Substitutions in a minibinder against a bacterial PfkB domain protein

The target is a bacterial carbohydrate kinase PfkB domain-containing protein.

Target sequence: MTTIEAHGGEVAADGYDILFFGHMATGEIVPFEGPSFVVLGSPLLFASVAASRVGRRIAAATRIPEHHEHLLDPLRSVGISLFVKTGEIVEYRVLFPTPDVDRRQPFLLKAGDDFVIEDIPDIPPCLVHMCCMGPREFQLDLMRTLKDRGFLLSVDMQNFVLQADKDTGAVLLQDVPEKKEIFSMVHFVKLDIMEAQVLTGIDDLQGQAEALQEWGNAEIIITCSEGALVKNEGKMTFARFTNRSTLGRMGRGDTVIGSYLARRIDHSAEESIRFAAALTSIKMEAIGPFIGSVEDVILRMEQPTPL

Starting minibinder: MDDDFITEEEFKKQLYDEEFIEELKKEFMEKYGITELEFDMLYSYIYLSPEIIEKMFKENGVKNMEEMMKFLYDQMY

Here is the predicted structure of the unmutated complex.
């Protein structure tokens, strides 16, 4: 693995605002009712497209088989600069046994390779968000290398909490022995409420965020079905979703973190989580990544929160 | 074969023809006023879901790729 090159949009003279680092993935969606279907739907796709459509200079580092390279075209279409190596695409399946879109069973059917130091693109250090599909795609040594090179780190804790049964691929959540070290190393941490429960033993968002904050100085983003919470420097803000459907349920958390990080560059944590919740609400009303505009998001932020 | 309908084999050939897809993309975006991102996501959906293609050919036949893409677009957005 010797070649890394920029593909897609222009390389800015002073680098990028955010690097999204992760696998491309396809997923078979098995809904409660109706036929199954397959989507392009990795965390990398959802997060990076959201950030790019907010107007930031985005790079993405990924792996893909040569014969599927055109599946990167959605990223190119929004001006994301690509750093691509040959590798596998991740394959997953998600079962929805009930109409409740938050009661789902993911399966990891085909894992991607763990990322290695050679996968780090040769770009000026910036904020890097480590997107995850499977367990420990990002090892601690890689994260330390990124930090040593001057990157600010954002991690999806799914990378560490997620386990997959080696026979069935069924996804399980597990506590993480290194969690305090990880939280002390990174600048942003994203998790959902179930992952936070596994790490803390606490059921409510406020208690979870308080416990997690004791492990480091990271900004903490916790997502749930009703919205997203950010905790930063002792302040908490909860922003409710206003989605009118759950058609685009896949990629909800990824869209929250991608849009949050993009907005956070020049806005407060409070403003940024409210922006991210509104953007994510619009995204959930269609299949695929966020396709709207910043103006659409601002208008959505002005709407009253429904009960 | 009916002048208005393509075969599944012809459809699959077009699906993998980069020049055909690039021309279709430009025409589709102009005709329906959609973004490049929307087209590329729609294409990926078709590319990845052969069962949907097979179902459409079995149930209704497919006149051309544009028509199939428009139908699927309305399901996604």
């Amino acid at each position: 693995m010797t070649t890394i090159e920029a593909h897609g949009g222009e390389v800015a003279a002073d680098g990028y605002d955010i690097l999204f680092f992760g696998h491309m993935a396809t997923g078979e969606i098995v809904p409660f009712e109706g036929p199954s279907f397959v989507v392009l739907g990795s965390p990398l796709l959802f997060a990076s497209v959201a950030a790019s459509r907010v107007g930031r200079r985005i790079a993405a580092a990924t792996r893909i088989p040569e014969h599927h390279e055109h599946l990167l075209d959605p990223l190119r279409s929004v001006g994301i600069s690509l750093f691509v190596k040959t590798g596998e695409i991740v394959e997953y399946r998600v079962l929805f046994p009930t109409p409740d879109v938050d009661r789902r069973q993911p399966f990891l059917l085909k894992a991607g390779d763990d990322f290695v130091i050679e996968d780090i693109p040769d770009i000026p250090p910036c904020l890097v968000h480590m997107c995850c599909m499977g367990p420990r795609e990002f090892q601690l040594d890689l994260m330390r290398t990124l930090k040593d090179r001057g990157f600010l780190l954002s991690v999806d804790m799914q990378n560490f909490v997620l386990q997959a049964d080696k026979d069935t691929g069924a996804v399980l959540l597990q506590d993480v022995p290194e969690k305090k070290e990880i939280f002390s190393m990174v600048h942003f941490v994203k998790l959902d409420i179930m992952e936070a429960q596994v790490l803390t033993g606490i059921d409510d968002l406020q208690g979870q965020a308080e416990a997690l904050q004791e492990w480091g100085n990271a900004e903490i983003i916790i997502t749930c079905s009703e919205g997203a919470l950010v905790k930063n420097e002792g302040k908490m803000t909860f922003a409710r979703f206003t989605n009118r459907s759950t058609l685009g349920r896949m990629g909800r958390g990824d869209t929250v973190i991608g849009s949050y990080l993009a907005r956070r560059i020049d806005h407060s944590a409070e403003e940024s989580i409210r922006f991210a919740a509104a953007l994510t609400s619009i995204k959930m009303e269609a299949i695929g990544p966020f396709i709207g505009s910043v103006e659409d998001v601002i208008l959505r932020m002005e709407q009253p929160t429904p009960l | 074969m009916d002048d208005d309908f393509i075969t599944e084999e012809e459809f699959k050939k077009q699906l993998y023809d980069e020049e055909f897809i690039e021309e279709l993309k430009k025409e589709f975006m102009e005709k329906y006023g959609i973004t490049e991102l929307e087209f590329d996501m729609l294409y990926s959906y078709i590319y990845l879901s052969p069962e949907i293609i097979e179902k459409m050919f079995k149930e209704n036949g497919v006149k051309n790729m544009e028509e199939m893409m428009k139908f699927l677009y309305d399901q996604m957005y």

Nothing here is measured in a laboratory: every structure and every outcome is a computational prediction.

The first mutant is L37→I, with the starting design as the reference. Binder L37, on helix 3, lies against target P74, V78 and I291 and makes a backbone hydrogen bond to target S77. The substitution is predicted to be damaging. Isoleucine keeps the nonpolar contacts and adds target V49, but the hydrogen bond is gone. Its branch close to the backbone may sit less comfortably in this helix.

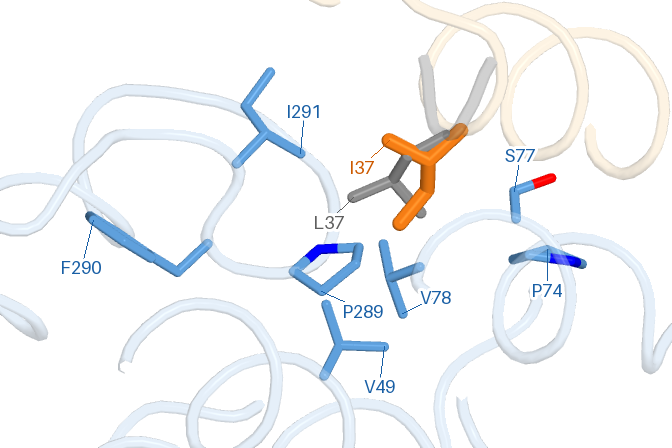
L37→I near target V49, P74, S77, V78 and I291, with the old side chain gray, the new one orange and target residues blue. These views use one predicted model apiece and draw its polar contacts as dashes; a bond that most other predictions lack is treated as absent in the text.

Next comes Y47→W, further along helix 3. The tyrosine rests against target H68, H70 and L71, and hydrogen bonds to H68 and the backbone of H67. Tryptophan is predicted to be severely damaging, and the binder can no longer be placed reliably. The larger ring, which lacks a hydroxyl, probably cannot reproduce the tyrosine's fit.

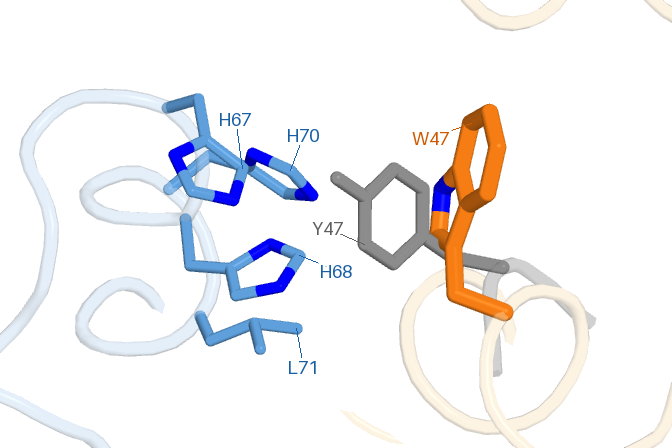
Y47→W laid onto the reference pose, beside target H67, H68, H70 and L71.

Y45→D replaces a helix 3 tyrosine that touches target V39. The prediction is that this is highly damaging. There is no trustworthy complex to inspect, but a short, charged side chain is plausibly a poor cover for this nonpolar part of a target strand.

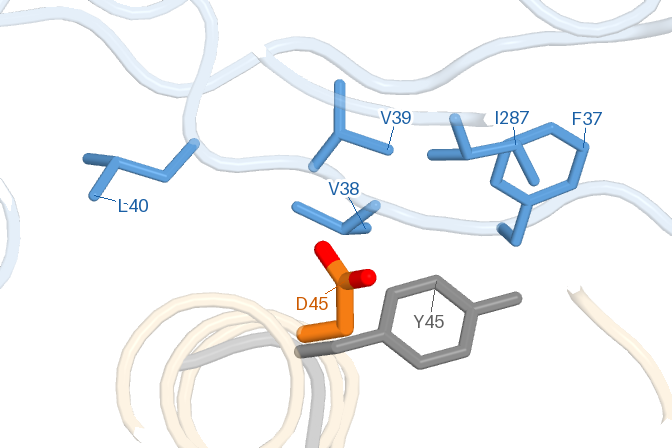
Y45→D laid onto the reference pose, near target F37, V38, V39 and L40.

L37→I + D40→E + M41→F alters neighboring residues on helix 3, all touching target P74. Binder L37 also meets target V78 and I291, D40 sits by target D73, and M41 reaches target L45 and P289. Together the substitutions are predicted to be severely damaging, leaving the binding arrangement uncertain. L37→I is already unfavorable alone, and the contributions of the longer acid and the bulky ring cannot be separated.

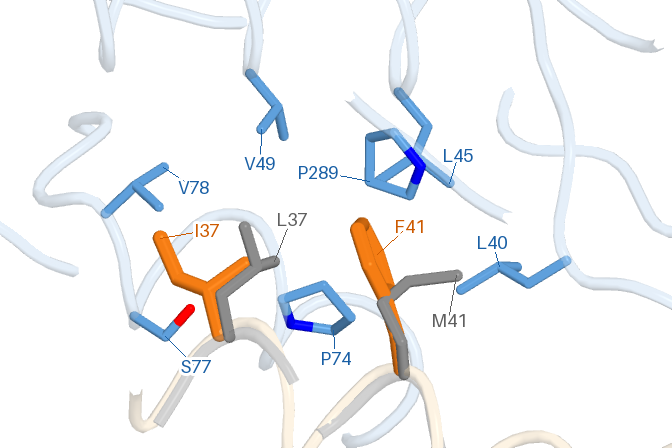
L37→I and M41→F laid onto the reference pose, among target L45, P74, V78 and P289.

In the loop after helix 3, S49→V replaces a serine that hydrogen bonds to the backbone of target V38. Valine is predicted to be very damaging, and no dependable placement emerges. Its side chain cannot form that bond, which suggests that the edge of the target strand needs a polar partner.

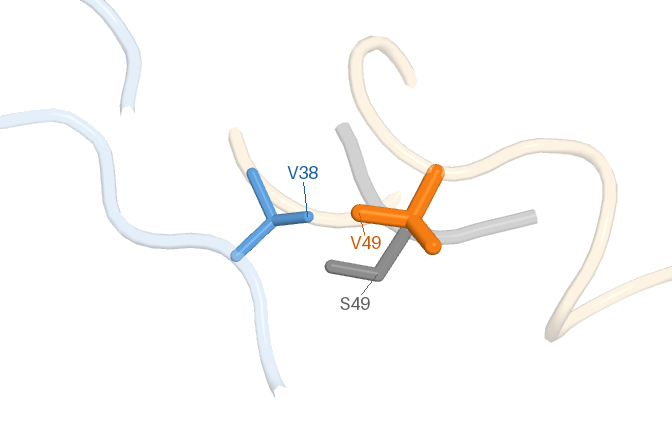
S49→V beside target V38.

I52→Y changes a helix 4 residue that leans on target F37. This mutant is predicted to be strongly damaging. The binder shifts on the target, and the tyrosine finds no lasting contact. The rigid ring may be hard to accommodate in the original arrangement, though the contacts do not settle the cause.

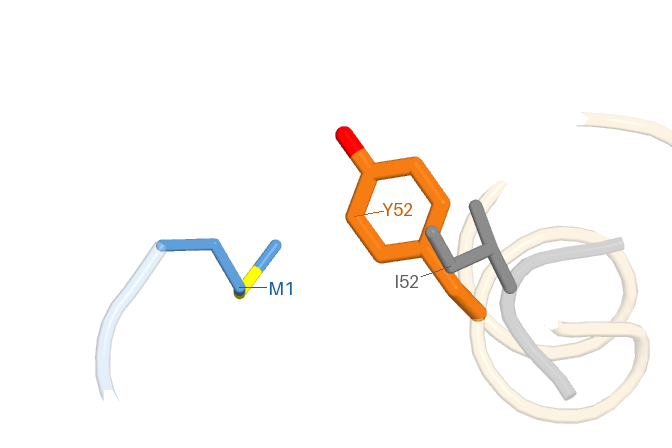
I52→Y with the reference binder laid onto the new pose, and target M1 drawn.

D40→P + M41→R + Y45→K returns to helix 3, where D40 touches target D73 and P74, M41 meets target L45, P74 and P289, and Y45 covers target V39. The combination is predicted to be severely damaging and yields no credible complex. Proline could disrupt the helix, and the new positive charges would face nonpolar surfaces, but no substitution can be singled out.

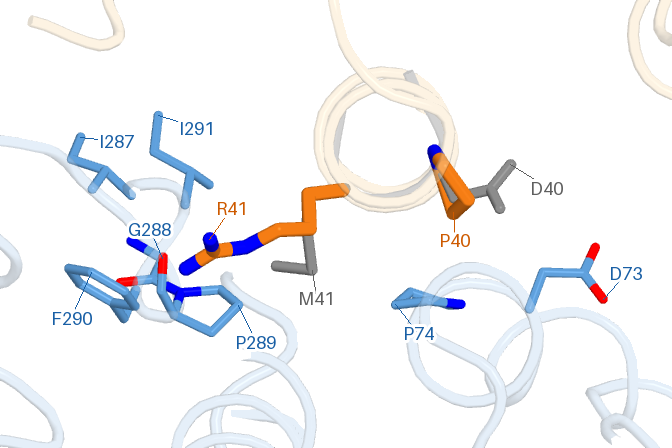
M41→R and D40→P laid onto the reference pose, near target D73, P74 and P289.

E36→H + M41→E + L48→I spans the same helix. Binder E36 touches target S77, M41 lies among target L45, P74 and P289, and L48 contacts target T26, V38 and L40. A heavily damaging effect is predicted, with the binder's position unresolved. Burying a carboxylate in place of methionine is one possible cost, although the other substitutions may contribute.

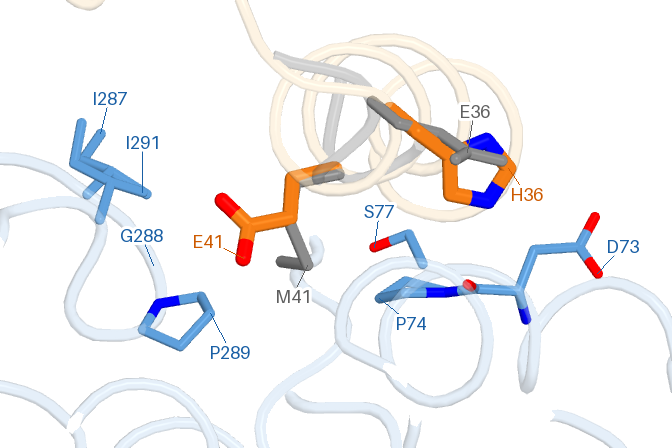
M41→E and E36→H laid onto the reference pose, near target P74, S77 and P289.

With the starting design still the reference, D40→Y replaces an aspartate that lies against target P74 and the similarly charged target D73. The substitution is predicted to be advantageous. Tyrosine spreads over target D73, P74 and S77, and binder L37 gains a contact with target P289. Relief of charge repulsion is a likely reason, with added packing another possibility. This mutant becomes the reference.

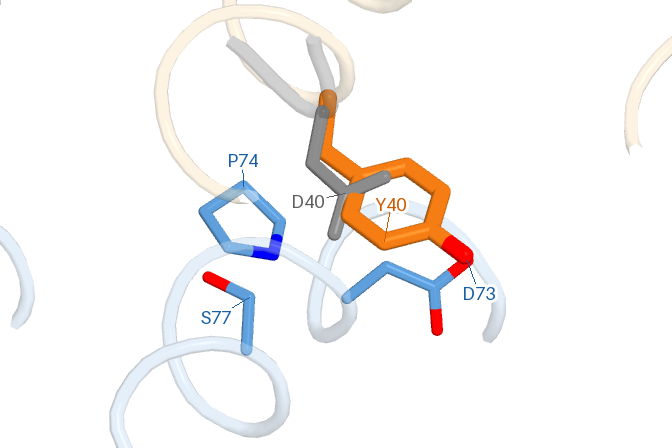
D40→Y against target D73, P74 and S77.

On helix 5, M76→F changes a residue that touches target I287 and shares a backbone-to-backbone hydrogen bond with it. Phenylalanine is predicted to be tolerated, with essentially no change. Both interactions persist, presumably because the bond needs no particular side chain and either nonpolar group can cover the isoleucine. The reference keeps methionine.

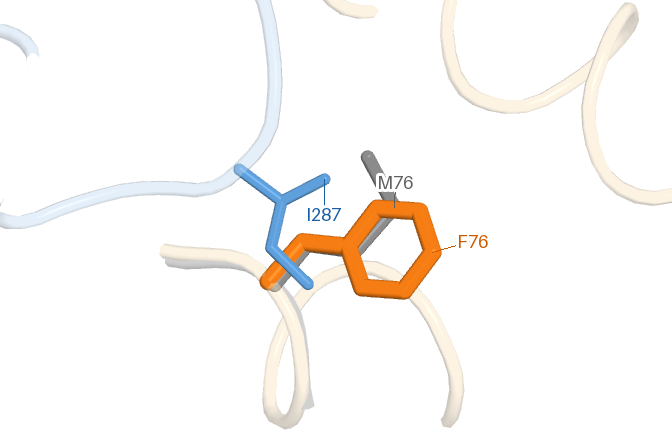
M76→F beside target I287.

Y40→N puts a small amide in place of the ring that covers target D73, P74 and S77. This too is predicted to be tolerated, about level with the reference, and it is not adopted. Asparagine still touches target D73 and P74 and hydrogen bonds to the D73 backbone, while binder L37 loses target P289. An aromatic ring therefore seems unnecessary here.

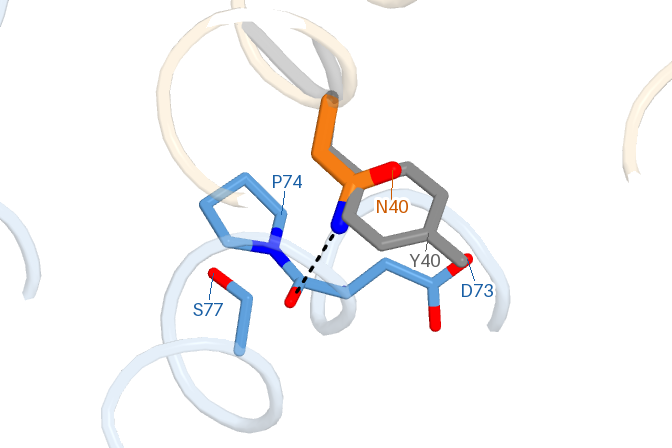
Y40→N near target D73, P74 and S77.

Y40→L exchanges the same tyrosine, over target D73, P74 and S77, for an aliphatic side chain. Leucine is predicted to be tolerated, making little difference, so tyrosine stays. The leucine contacts target D73 and P74, and binder Y43 loses its contact with target H70. Since aromatic, amide and aliphatic residues fare alike, their advantage over aspartate probably comes from removing the negative charge beside target D73.

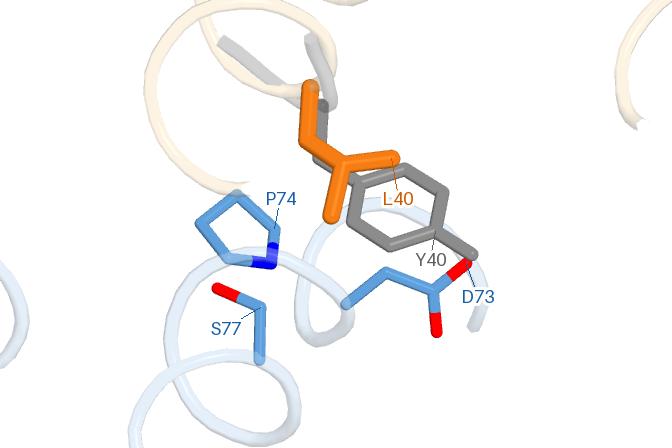
Y40→L near target D73, P74 and S77.

L37→F + E38→N + Y47→D changes both ends of helix 3. Binder L37 sits among target P74, V78, P289 and I291, E38 touches target I291, and Y47 engages target H67, H68, H70 and L71. The set is predicted to be damaging. Phenylalanine adds target V49, but asparagine makes no stable contact, and aspartate trades the tyrosine's interactions for a hydrogen bond to target H70. Binder M41 also loses target P289, and binder Y77 loses target I291. The lost packing may outweigh the gains, though blame cannot be assigned to one position.

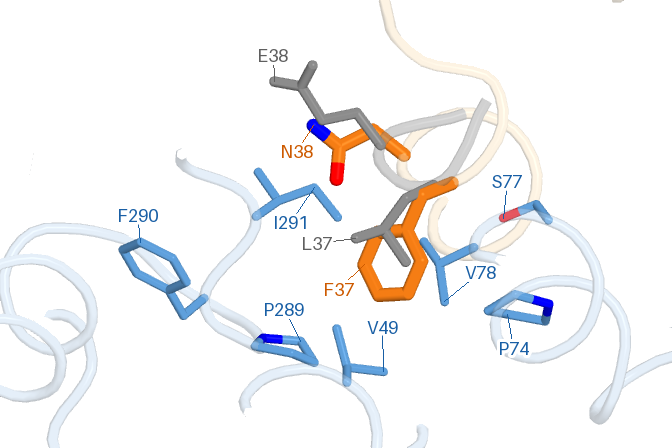
L37→F and E38→N near target V49, P74, V78, P289 and I291.

L37→F + L48→F + I52→V resizes nonpolar side chains. Binder L37 faces target P74, V78, P289 and I291, L48 covers target T26, V38, V39 and L40, and I52 meets target F37. The result is predicted to be severely damaging. The ring at 37 adds target V49 and the residue makes a backbone hydrogen bond to target S77, while the ring at 48 exchanges target V39 for L71. Valine only grazes target S36 and F37, and binder Y47 loses its bond to the target H67 backbone. The larger rings may disturb how the helix sits, but these contacts do not clearly explain so large a drop.

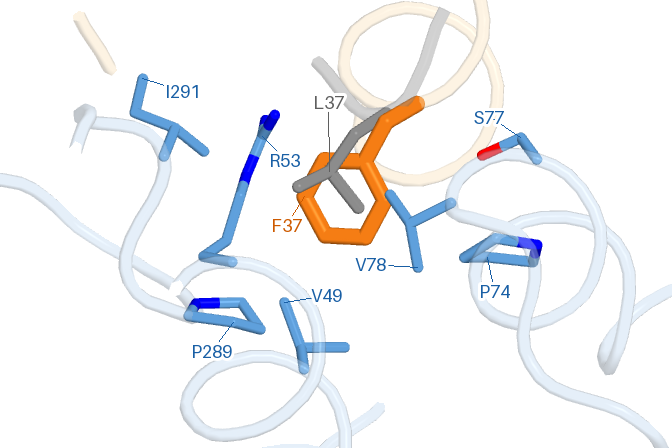
L37→F among target V49, R53, P74, S77, V78, P289 and I291.

S49→N + I52→R + M76→F lies outside helix 3. Binder S49 hydrogen bonds to the backbone of target V38, I52 touches target F37, and M76 pairs with target I287. This combination is predicted to be advantageous and becomes the reference. Asparagine preserves the hydrogen bond and also rests against target V38, phenylalanine retains the interactions with target I287, and arginine has no persistent target contact. Binder Y45 leaves target V39 and now lies on target F37. Because M76→F alone is neutral, the gain plausibly involves position 49 or 52, but neither is isolated. Direct contact from position 52 appears dispensable in this setting.

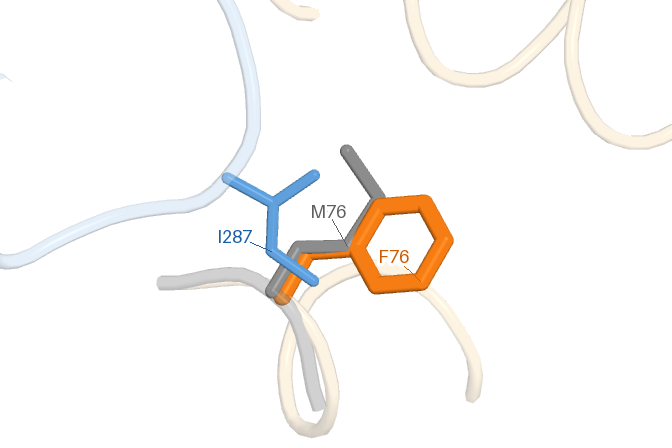
M76→F, as part of the combined mutant, beside target I287.

The best design overall carries D40→Y + S49→N + I52→R + M76→F. It is predicted to be far better than the start, and its interface is modelled with confidence.

Final minibinder: MDDDFITEEEFKKQLYDEEFIEELKKEFMEKYGITELEFYMLYSYIYLNPERIEKMFKENGVKNMEEMMKFLYDQFY

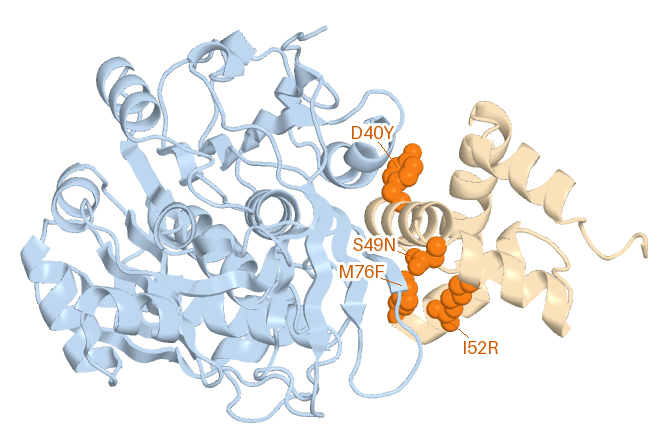
The final complex, with the target pale blue, the binder pale orange and the side chains that differ from the start as orange spheres.

The predictions favor an interface carried by binder helix 3. Leucine at 37 and methionine at 41 cover the nonpolar surface around target P74 and P289, tyrosine at 45 and leucine at 48 lie on the target's strands, and tyrosine at 47 combines packing with a hydrogen bond to target H68. The evidence for positions 41 and 48 comes only from combined substitutions. At binder position 40, an uncharged tyrosine, asparagine or leucine suits the neighboring target D73. Beyond the helix, position 49 favors a side chain that can hydrogen bond to the target V38 backbone, and position 76 accepts methionine or phenylalanine against target I287.

The predictions argue against aspartate at binder position 40 or 45, isoleucine at 37, tryptophan at 47, valine at 49 and tyrosine at 52. They also disfavor the combinations that put a charge at 41 or phenylalanine at 37, 41 or 48, even where a larger ring reaches more of the target.